The target is mitochondrial peroxiredoxin-5 from Panagrolaimus.

Target sequence: MATPPTPDWSTLPKPTDDGGVTHLEGMQMPCLCLTAVEMSNDKDLQINLSSLRGVTVIFAFPRTGKPNVEPPPEWNEIPGARGCTPQNCSYKNLYEDFRKAGVRQIFGLSTQDPSYQRELVDRLCLPFPQLCDNEKQLIKALTLPTFEFEGETMLKRFAMILYDGLIVKVFYPVFPPDKNASQVLEWVRKNKAF

Starting nanobody, numbered sequentially along the chain: DVQLQESGGGLVQAGGSLRLSCAASGSKGRIIIAGWWRQAPGKEREFVARIFIGGRTDLADSVKGRFTISIDSAENTLALQMNRLKPEDTAVYYCFAFTGNSYWGQGTQVTVSS

This is the structural model for those sequences.
């Protein structure tokens, strides 16, 4: 199955740093269970975020598009909204490198529900789970950056690195989306002393 | 940028004690993790102890029960209390701080004679 073409990022609006993540570094993940969807599992997982151990990467994104469906034109005008599939594919392509660098787990994070994310995980053959914050529990607990589109709350694009549930690094804004995984991996390799 | 300065190293007999201190200066960044690593001649730098924002501490198995890491709030410095020292603790001890970037001190020599 051919991968969809990567957008020309120069034609899309660049997100700006609105300060929406400045409070996150140094926070502990809350005692909060989210549903996680992974490839080839009969049942969805429940992940207690406060129980995560070791180095964890969580990358947040608004919403992936459906295969062969163009997003509405209004989507392309929202800075940082487009690019969720290229970002997910970039983390997939580097997955083994992350493991070699000592990352214990990688999660995608969005406000999409488990059935929506089941389609994504299976279609892209993602080797990592998708955390579903469709009830906006994590958004509220950590005051995560969001935007509204068509009456739905979407996460803005960022990535964070945890050590034993402590948020130690946040990447925001993320642009272009398909360079985020390599940016995060470079950081992990450089910062092994913690 | 954060600058780190260690003090308190020296020569001590086996079974003795030393207290290392580390003062931080410079950058406005918040320190999320601080700690001590050490390097013996011909060996790689190894973890000794660290303290996280919020107060949790980790110690290497080789030093548990002998070393204590703390923040001295009166001095606003990171401290490592080293008790019951052994010759194998001989090393250069480096202060470490993490703010989103990693910073290292220049190191202080600890030598434990038998």
């Amino acid at each position: 199955m051919a991968t969809p073409p990567t957008p020309d990022w120069s034609t899309l609006p660049k997100p700006t740093d609105d300060g929406g993540v400045t409070h996150l570094e140094g926070m502990q993940m809350p005692c909060l269970c989210l549903t996680a969807v992974e490839m080839s599992n009969d049942k969805d997982l429940q992940i207690n975020l406060s129980s995560l151990r070791g180095v964890t990467v969580i990358f947040a994104f608004p919403r992936t598009g459906k295969p062969n469906v163009e997003p509405p034109p209004e989507w392309n005008e929202i800075p940082g909204a487009r690019g969720c599939t290229p970002q997910n594919c970039s983390y997939k392509n580097l997955y083994e490198d992350f493991r070699k660098a000592g990352v214990r787990q990688i999660f995608g994070l969005s406000t999409q529900d488990p059935s929506y994310q089941r389609e994504l995980v299976d279609r892209l053959c993602l080797p990592f789970p998708q955390l579903c914050d469709n009830e906006k529990q994590l958004i509220k607990a950590l005051t995560l950056p969001t935007f509204e589109f068509e009456g739905e709350t979407m996460l803005k694009r960022f990535a964070m690195i945890l050590y034993d549930g402590l948020i130690v690094k946040v990447f925001y804004p993320v642009f272009p989306p398909d360079k985020n995984a390599s940016q995060v991996l470079e950081w992990v390799r450089k910062n092994k002393a913690f | 940028d954060v600058q780190l300065q260690e003090s308190g190293g020296g020569l001590v007999q086996a079974g003795g004690s030393l207290r290392l201190s580390c003062a931080a200066s410079g950058s406005k960044g918040r320190i999320i993790i601080a700690g001590w690593w050490r390097q013996a001649p011909g060996k790689e730098r190894e973890f000794v102890a660290r303290i996280f924002i919020g107060g949790r501490t980790d110690l290497a198995d080789s030093v548990k029960g002998r070393f204590t890491i703390s923040i001295d709030s009166a001095e606003n410095t990171l401290a490592l209390q080293m008790n019951r020292l052994k010759p194998e603790d001989t090393a250069v001890y480096y202060c470490f701080a993490f703010t989103g970037n990693s910073y290292w001190g220049q190191g202080t020599q600890v030598t434990v004679s038998s």

All structures and binding outcomes here are predictions from modeled interfaces, not measurements.

What does R50S, in the nanobody's CDR2, do to the starting design?

Prediction: The mutant ranks worse. In the starting design, our first template, R50 lies against the target's Y163 and hydrogen bonds to it and to the backbone of target F194. Serine is probably too short to span that gap, and the mutant cannot be placed reliably on the target.

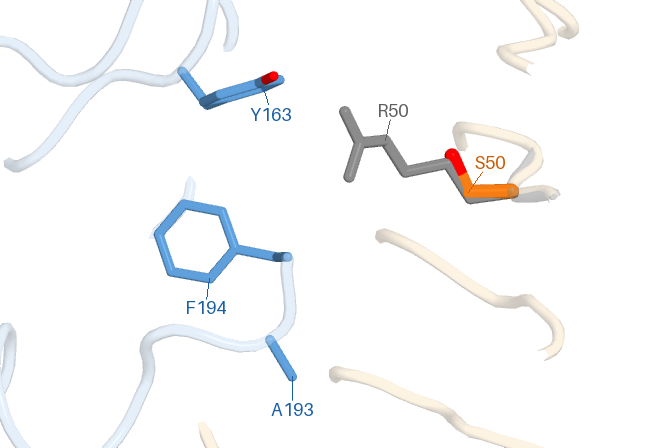
R50S, laid onto the earlier design's pose near target Y163, A193 and F194, with the old side chain gray, the new one orange and target residues blue. In every panel, a dashed line is a polar contact in that particular model; the text counts only contacts that most of the models share.

How does I33Y in CDR1 fare?

Prediction: Binding is greatly reduced. The template's I33 makes a hydrophobic contact with target F194. Tyrosine might seem a natural partner for that ring, but the model finds no convincing way to dock the mutant, perhaps because the larger side chain does not fit.

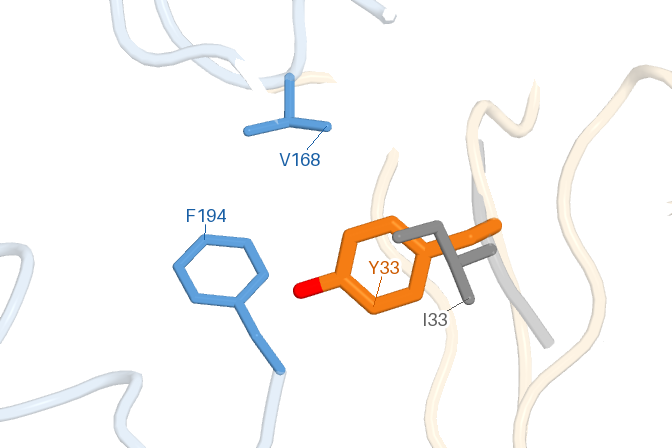
I33Y beside target V168 and F194.

Back in CDR2, what happens with R50M?

Prediction: This is a far poorer predicted binder, with no dependable binding mode. Methionine has much of arginine's length but neither its charge nor its ability to donate hydrogen bonds to target Y163 and F194. A long side chain alone seems insufficient.

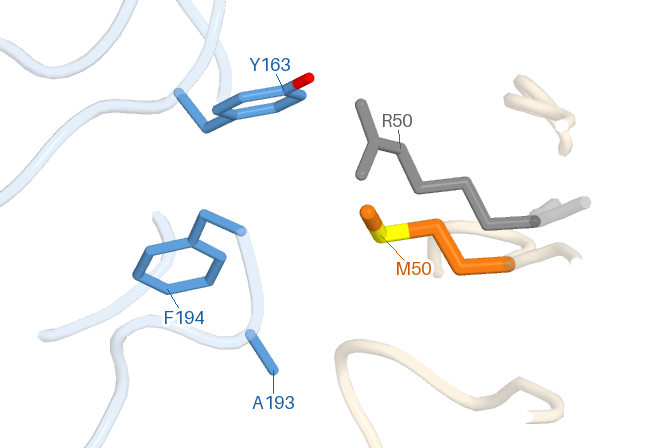
R50M with target Y163, A193 and F194.

What comes of I32L in CDR1?

Prediction: The mutation is predicted to improve binding. I32 rests against target E25, whereas leucine lightly brushes a wider patch: E25, G26, L166, I167 and V168. The nanobody's I33 gains contact with target L166, and its R56 trades packing against target D164 for a hydrogen bond to that residue's backbone. Its S102 loses a hydrogen bond to target N191.

Moving the side chain's branch point outward may let the loop settle better on this largely nonpolar patch. The I32L mutant becomes the template.

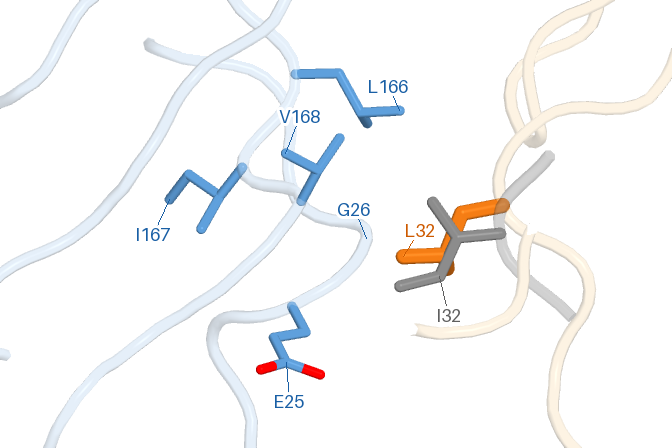
I32L among target E25, G26, L166, I167 and V168.

What is the effect of S102L in CDR3?

Prediction: It ranks worse than the new template. S102 only grazes target N191 and A193, and leucine makes firmer contact with A193. But while the nanobody's I53 gains packing with target L166, its F96 loses A193. The added bulk may simply displace a neighbor.

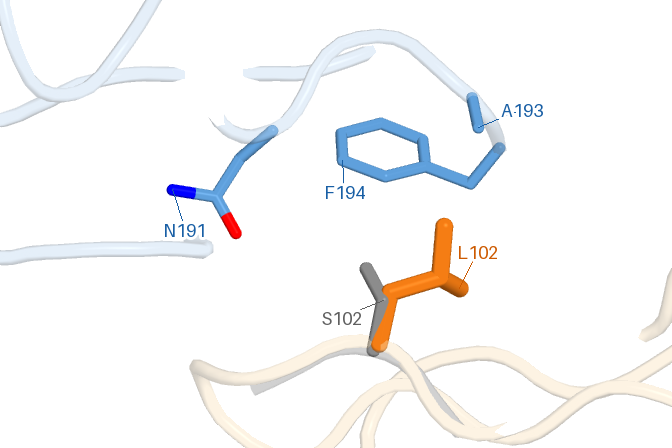
S102L near target N191, A193 and F194.

How does the template respond to I53A in CDR2?

Prediction: The mutant ranks far worse, and its position on the target becomes uncertain. The nanobody's I53 has only glancing contact with target G26 and L166, which hardly explains so large a loss. Its bulk may help shape the loop or shield the nonpolar patch.

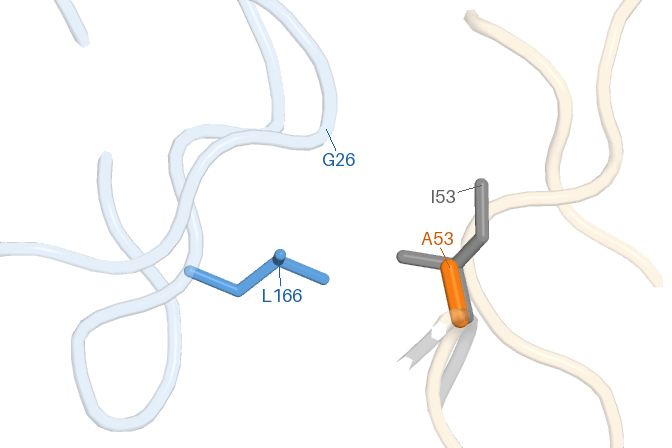
I53A next to target G26 and L166.

And S102I in CDR3?

Prediction: Binding is reduced. Unlike the lightly engaged serine, isoleucine presses against target A193 and F194. As with leucine, the nanobody's I53 gains target L166 while its F96 loses A193. Both results suggest that a small polar residue suits this spot better than a bulky hydrophobic one.

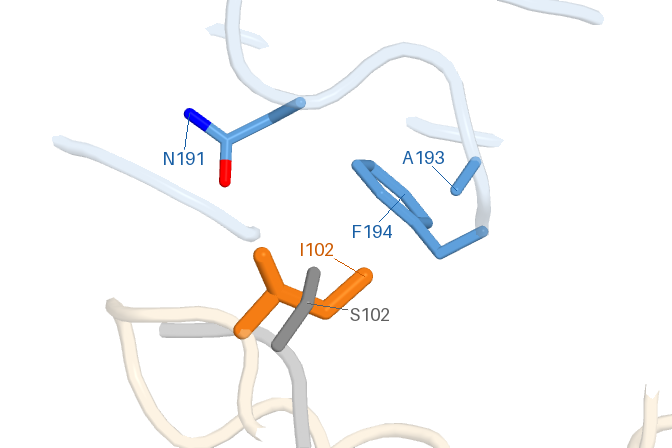
S102I with target N191, A193 and F194.

What about I53V in CDR2?

Prediction: The mutant is a poorer predicted binder. Valine actually sits more snugly against target G26 and L166 than isoleucine does, but the nanobody's R30 and R56 lose their hydrogen bonds to the backbones of target E25 and D164, respectively. A shorter side chain may shift the surrounding loops, with alanine costing more than valine.

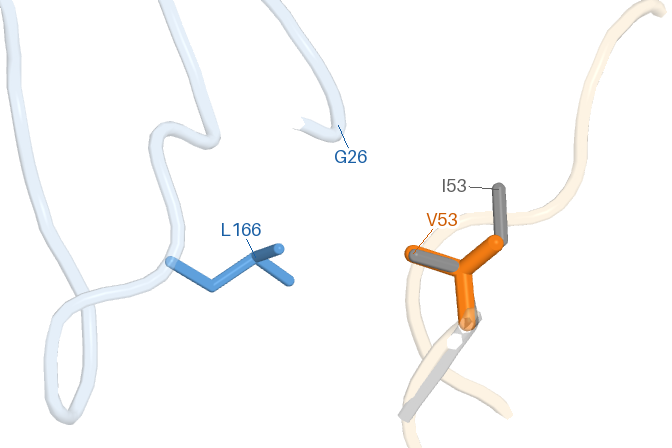
I53V beside target G26 and L166.

Where does F52R, one position earlier, leave the design?

Prediction: It is predicted to impair binding. The template's F52 lies against target Y163, D164 and L166. Arginine keeps L166 and hydrogen bonds to target Q28 and the D164 backbone, but it gives up Y163, and the nanobody's R56 loses its own bond to that backbone. The new polar contacts apparently do not make up for a hydrophobic ring.

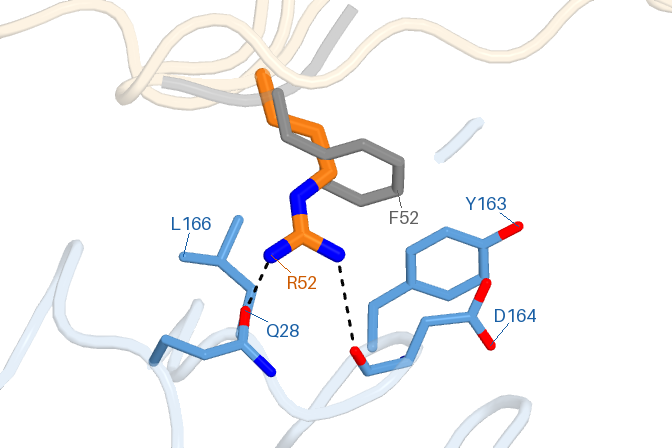
F52R among target Q28, Y163, D164 and L166.

What does F98W do in CDR3?

Prediction: Binding is sharply reduced, and no trustworthy complex emerges. The template's F98 nestles among target V168, W187 and F194. Tryptophan's larger double ring probably overfills that space.

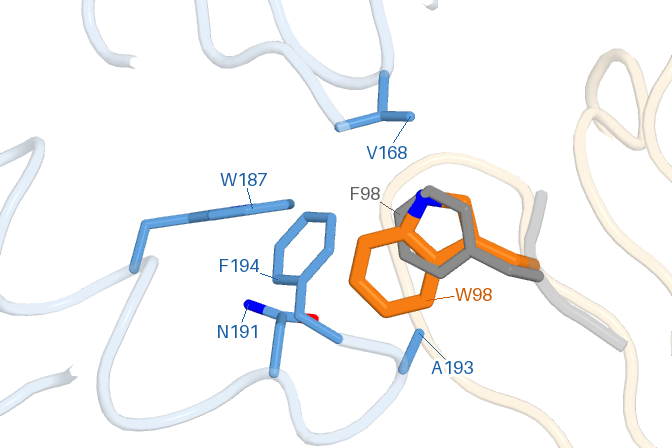
F98W with target V168, W187, N191, A193 and F194.

And F98V at the same position?

Prediction: This mutant ranks better. Valine keeps only F194 of phenylalanine's partners, but the nanobody's G100 backbone and N101 now hydrogen bond to target W187. Its I53 also gains packing with target L166, while R56 loses its bond to the target's D164 backbone.

The smaller side chain may let CDR3 approach the helix carrying W187, which would also fit the tryptophan result. The template now carries I32L and F98V.

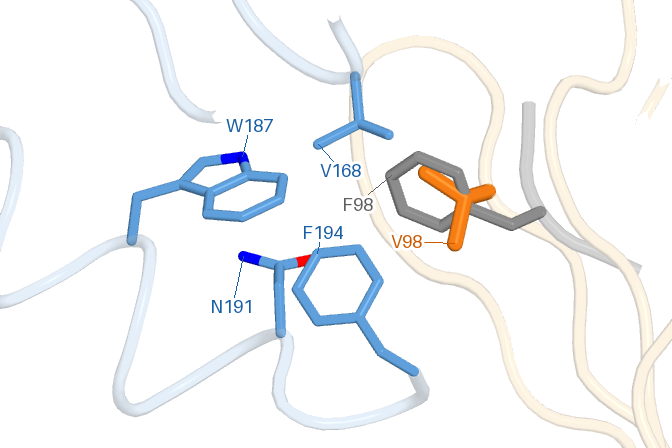
F98V near target V168, W187, N191 and F194.

How does F52H in CDR2 compare with this template?

Prediction: It ranks worse. Both phenylalanine and histidine lean on target Y163, so the contacts do not explain the difference. Histidine, like arginine, is more polar, which suggests that this position prefers a hydrophobic ring.

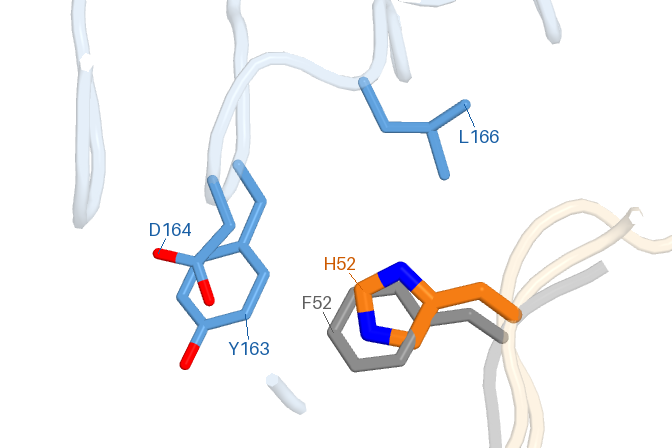
F52H with target Y163, D164 and L166.

What follows from R56Y, further along CDR2?

Prediction: The mutation is predicted to impair binding severely. The template's R56 lies alongside target D164 and forms a salt bridge with it. Tyrosine is neutral and holds no lasting contact with the target, so the charge pair is the likely loss.

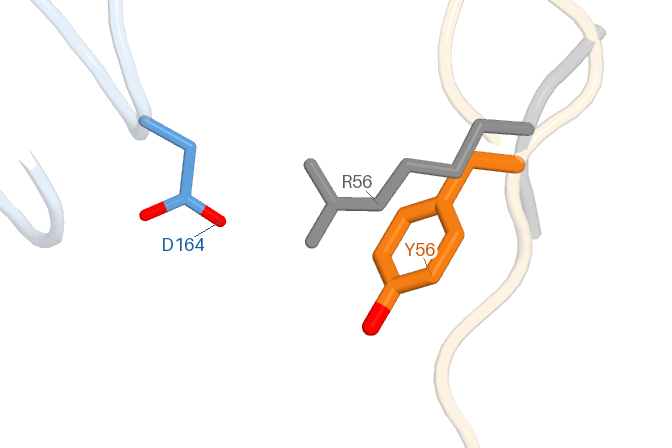
R56Y near target D164.

How does R50Q in CDR2 turn out?

Prediction: It is a much poorer predicted binder. Glutamine preserves arginine's packing and hydrogen bond with target Y163, and the only contact lost is between the nanobody's F96 and target A193. That seems too little to account for the drop. Since serine, methionine and glutamine all rank lower, arginine's positive charge or its combination of reach and hydrogen bonding may be what matters.

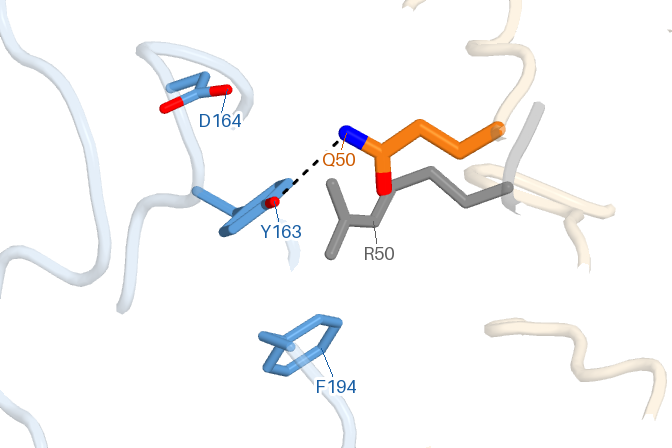
R50Q with target Y163, D164 and F194.

What does R30K do in CDR1?

Prediction: Binding is improved. In this template R30 merely skims target E25 and G26, and lysine skims only E25. The positive charge stays near the acidic E25, but the contacts offer no clear reason for the gain. The mutation is carried forward.

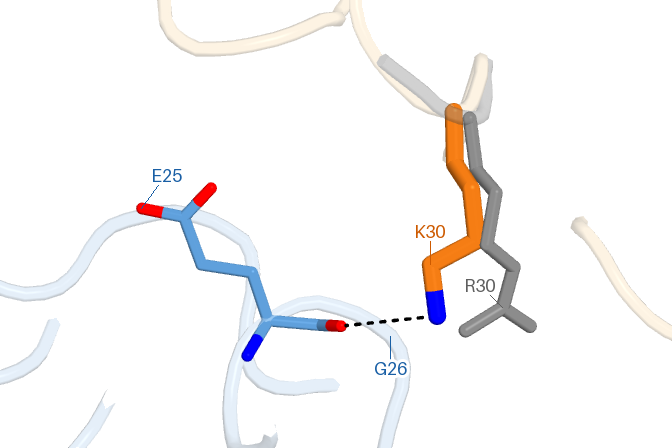
R30K beside target E25 and G26.

The best design combines R30K, I32L and F98V. It ranks far better than the start, although its modeled interface is only moderately confident.

Final sequence: DVQLQESGGGLVQAGGSLRLSCAASGSKGKILIAGWWRQAPGKEREFVARIFIGGRTDLADSVKGRFTISIDSAENTLALQMNRLKPEDTAVYYCFAVTGNSYWGQGTQVTVSS

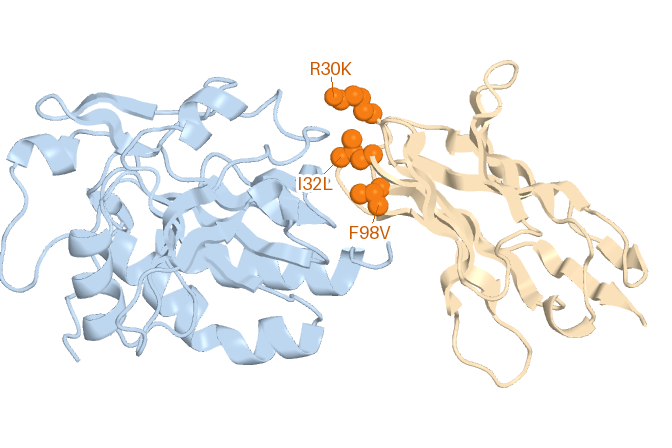
The final complex, with the target pale blue, the nanobody pale orange and the side chains that differ from the start as orange spheres.

For this target, the predictions favor moderately sized hydrophobic side chains over the nonpolar surface. The nanobody's L32 covers target E25, G26 and V168, its I33 meets Y163, L166 and F194, and its I53 rests on L166. F52 supplies a hydrophobic ring for target Y163. The nanobody's V98 and the unvaried F96 meet target F194, while its unvaried W104 meets A193.

Around that core, the predictions favor arginine at nanobody position 50 for target Y163 and the F194 backbone, arginine at 56 for the salt bridge with D164, and lysine over arginine at 30. In CDR3, valine at 98 appears to leave room for G100 and N101 to hydrogen bond with target W187, and S102 bonds with target N191.

The changes to avoid, by the same predictions, are large aromatics at nanobody positions 33 and 98, bulky hydrophobics at 102, polar replacements at 52, shorter side chains at 53, and the loss of arginine at 50 or 56.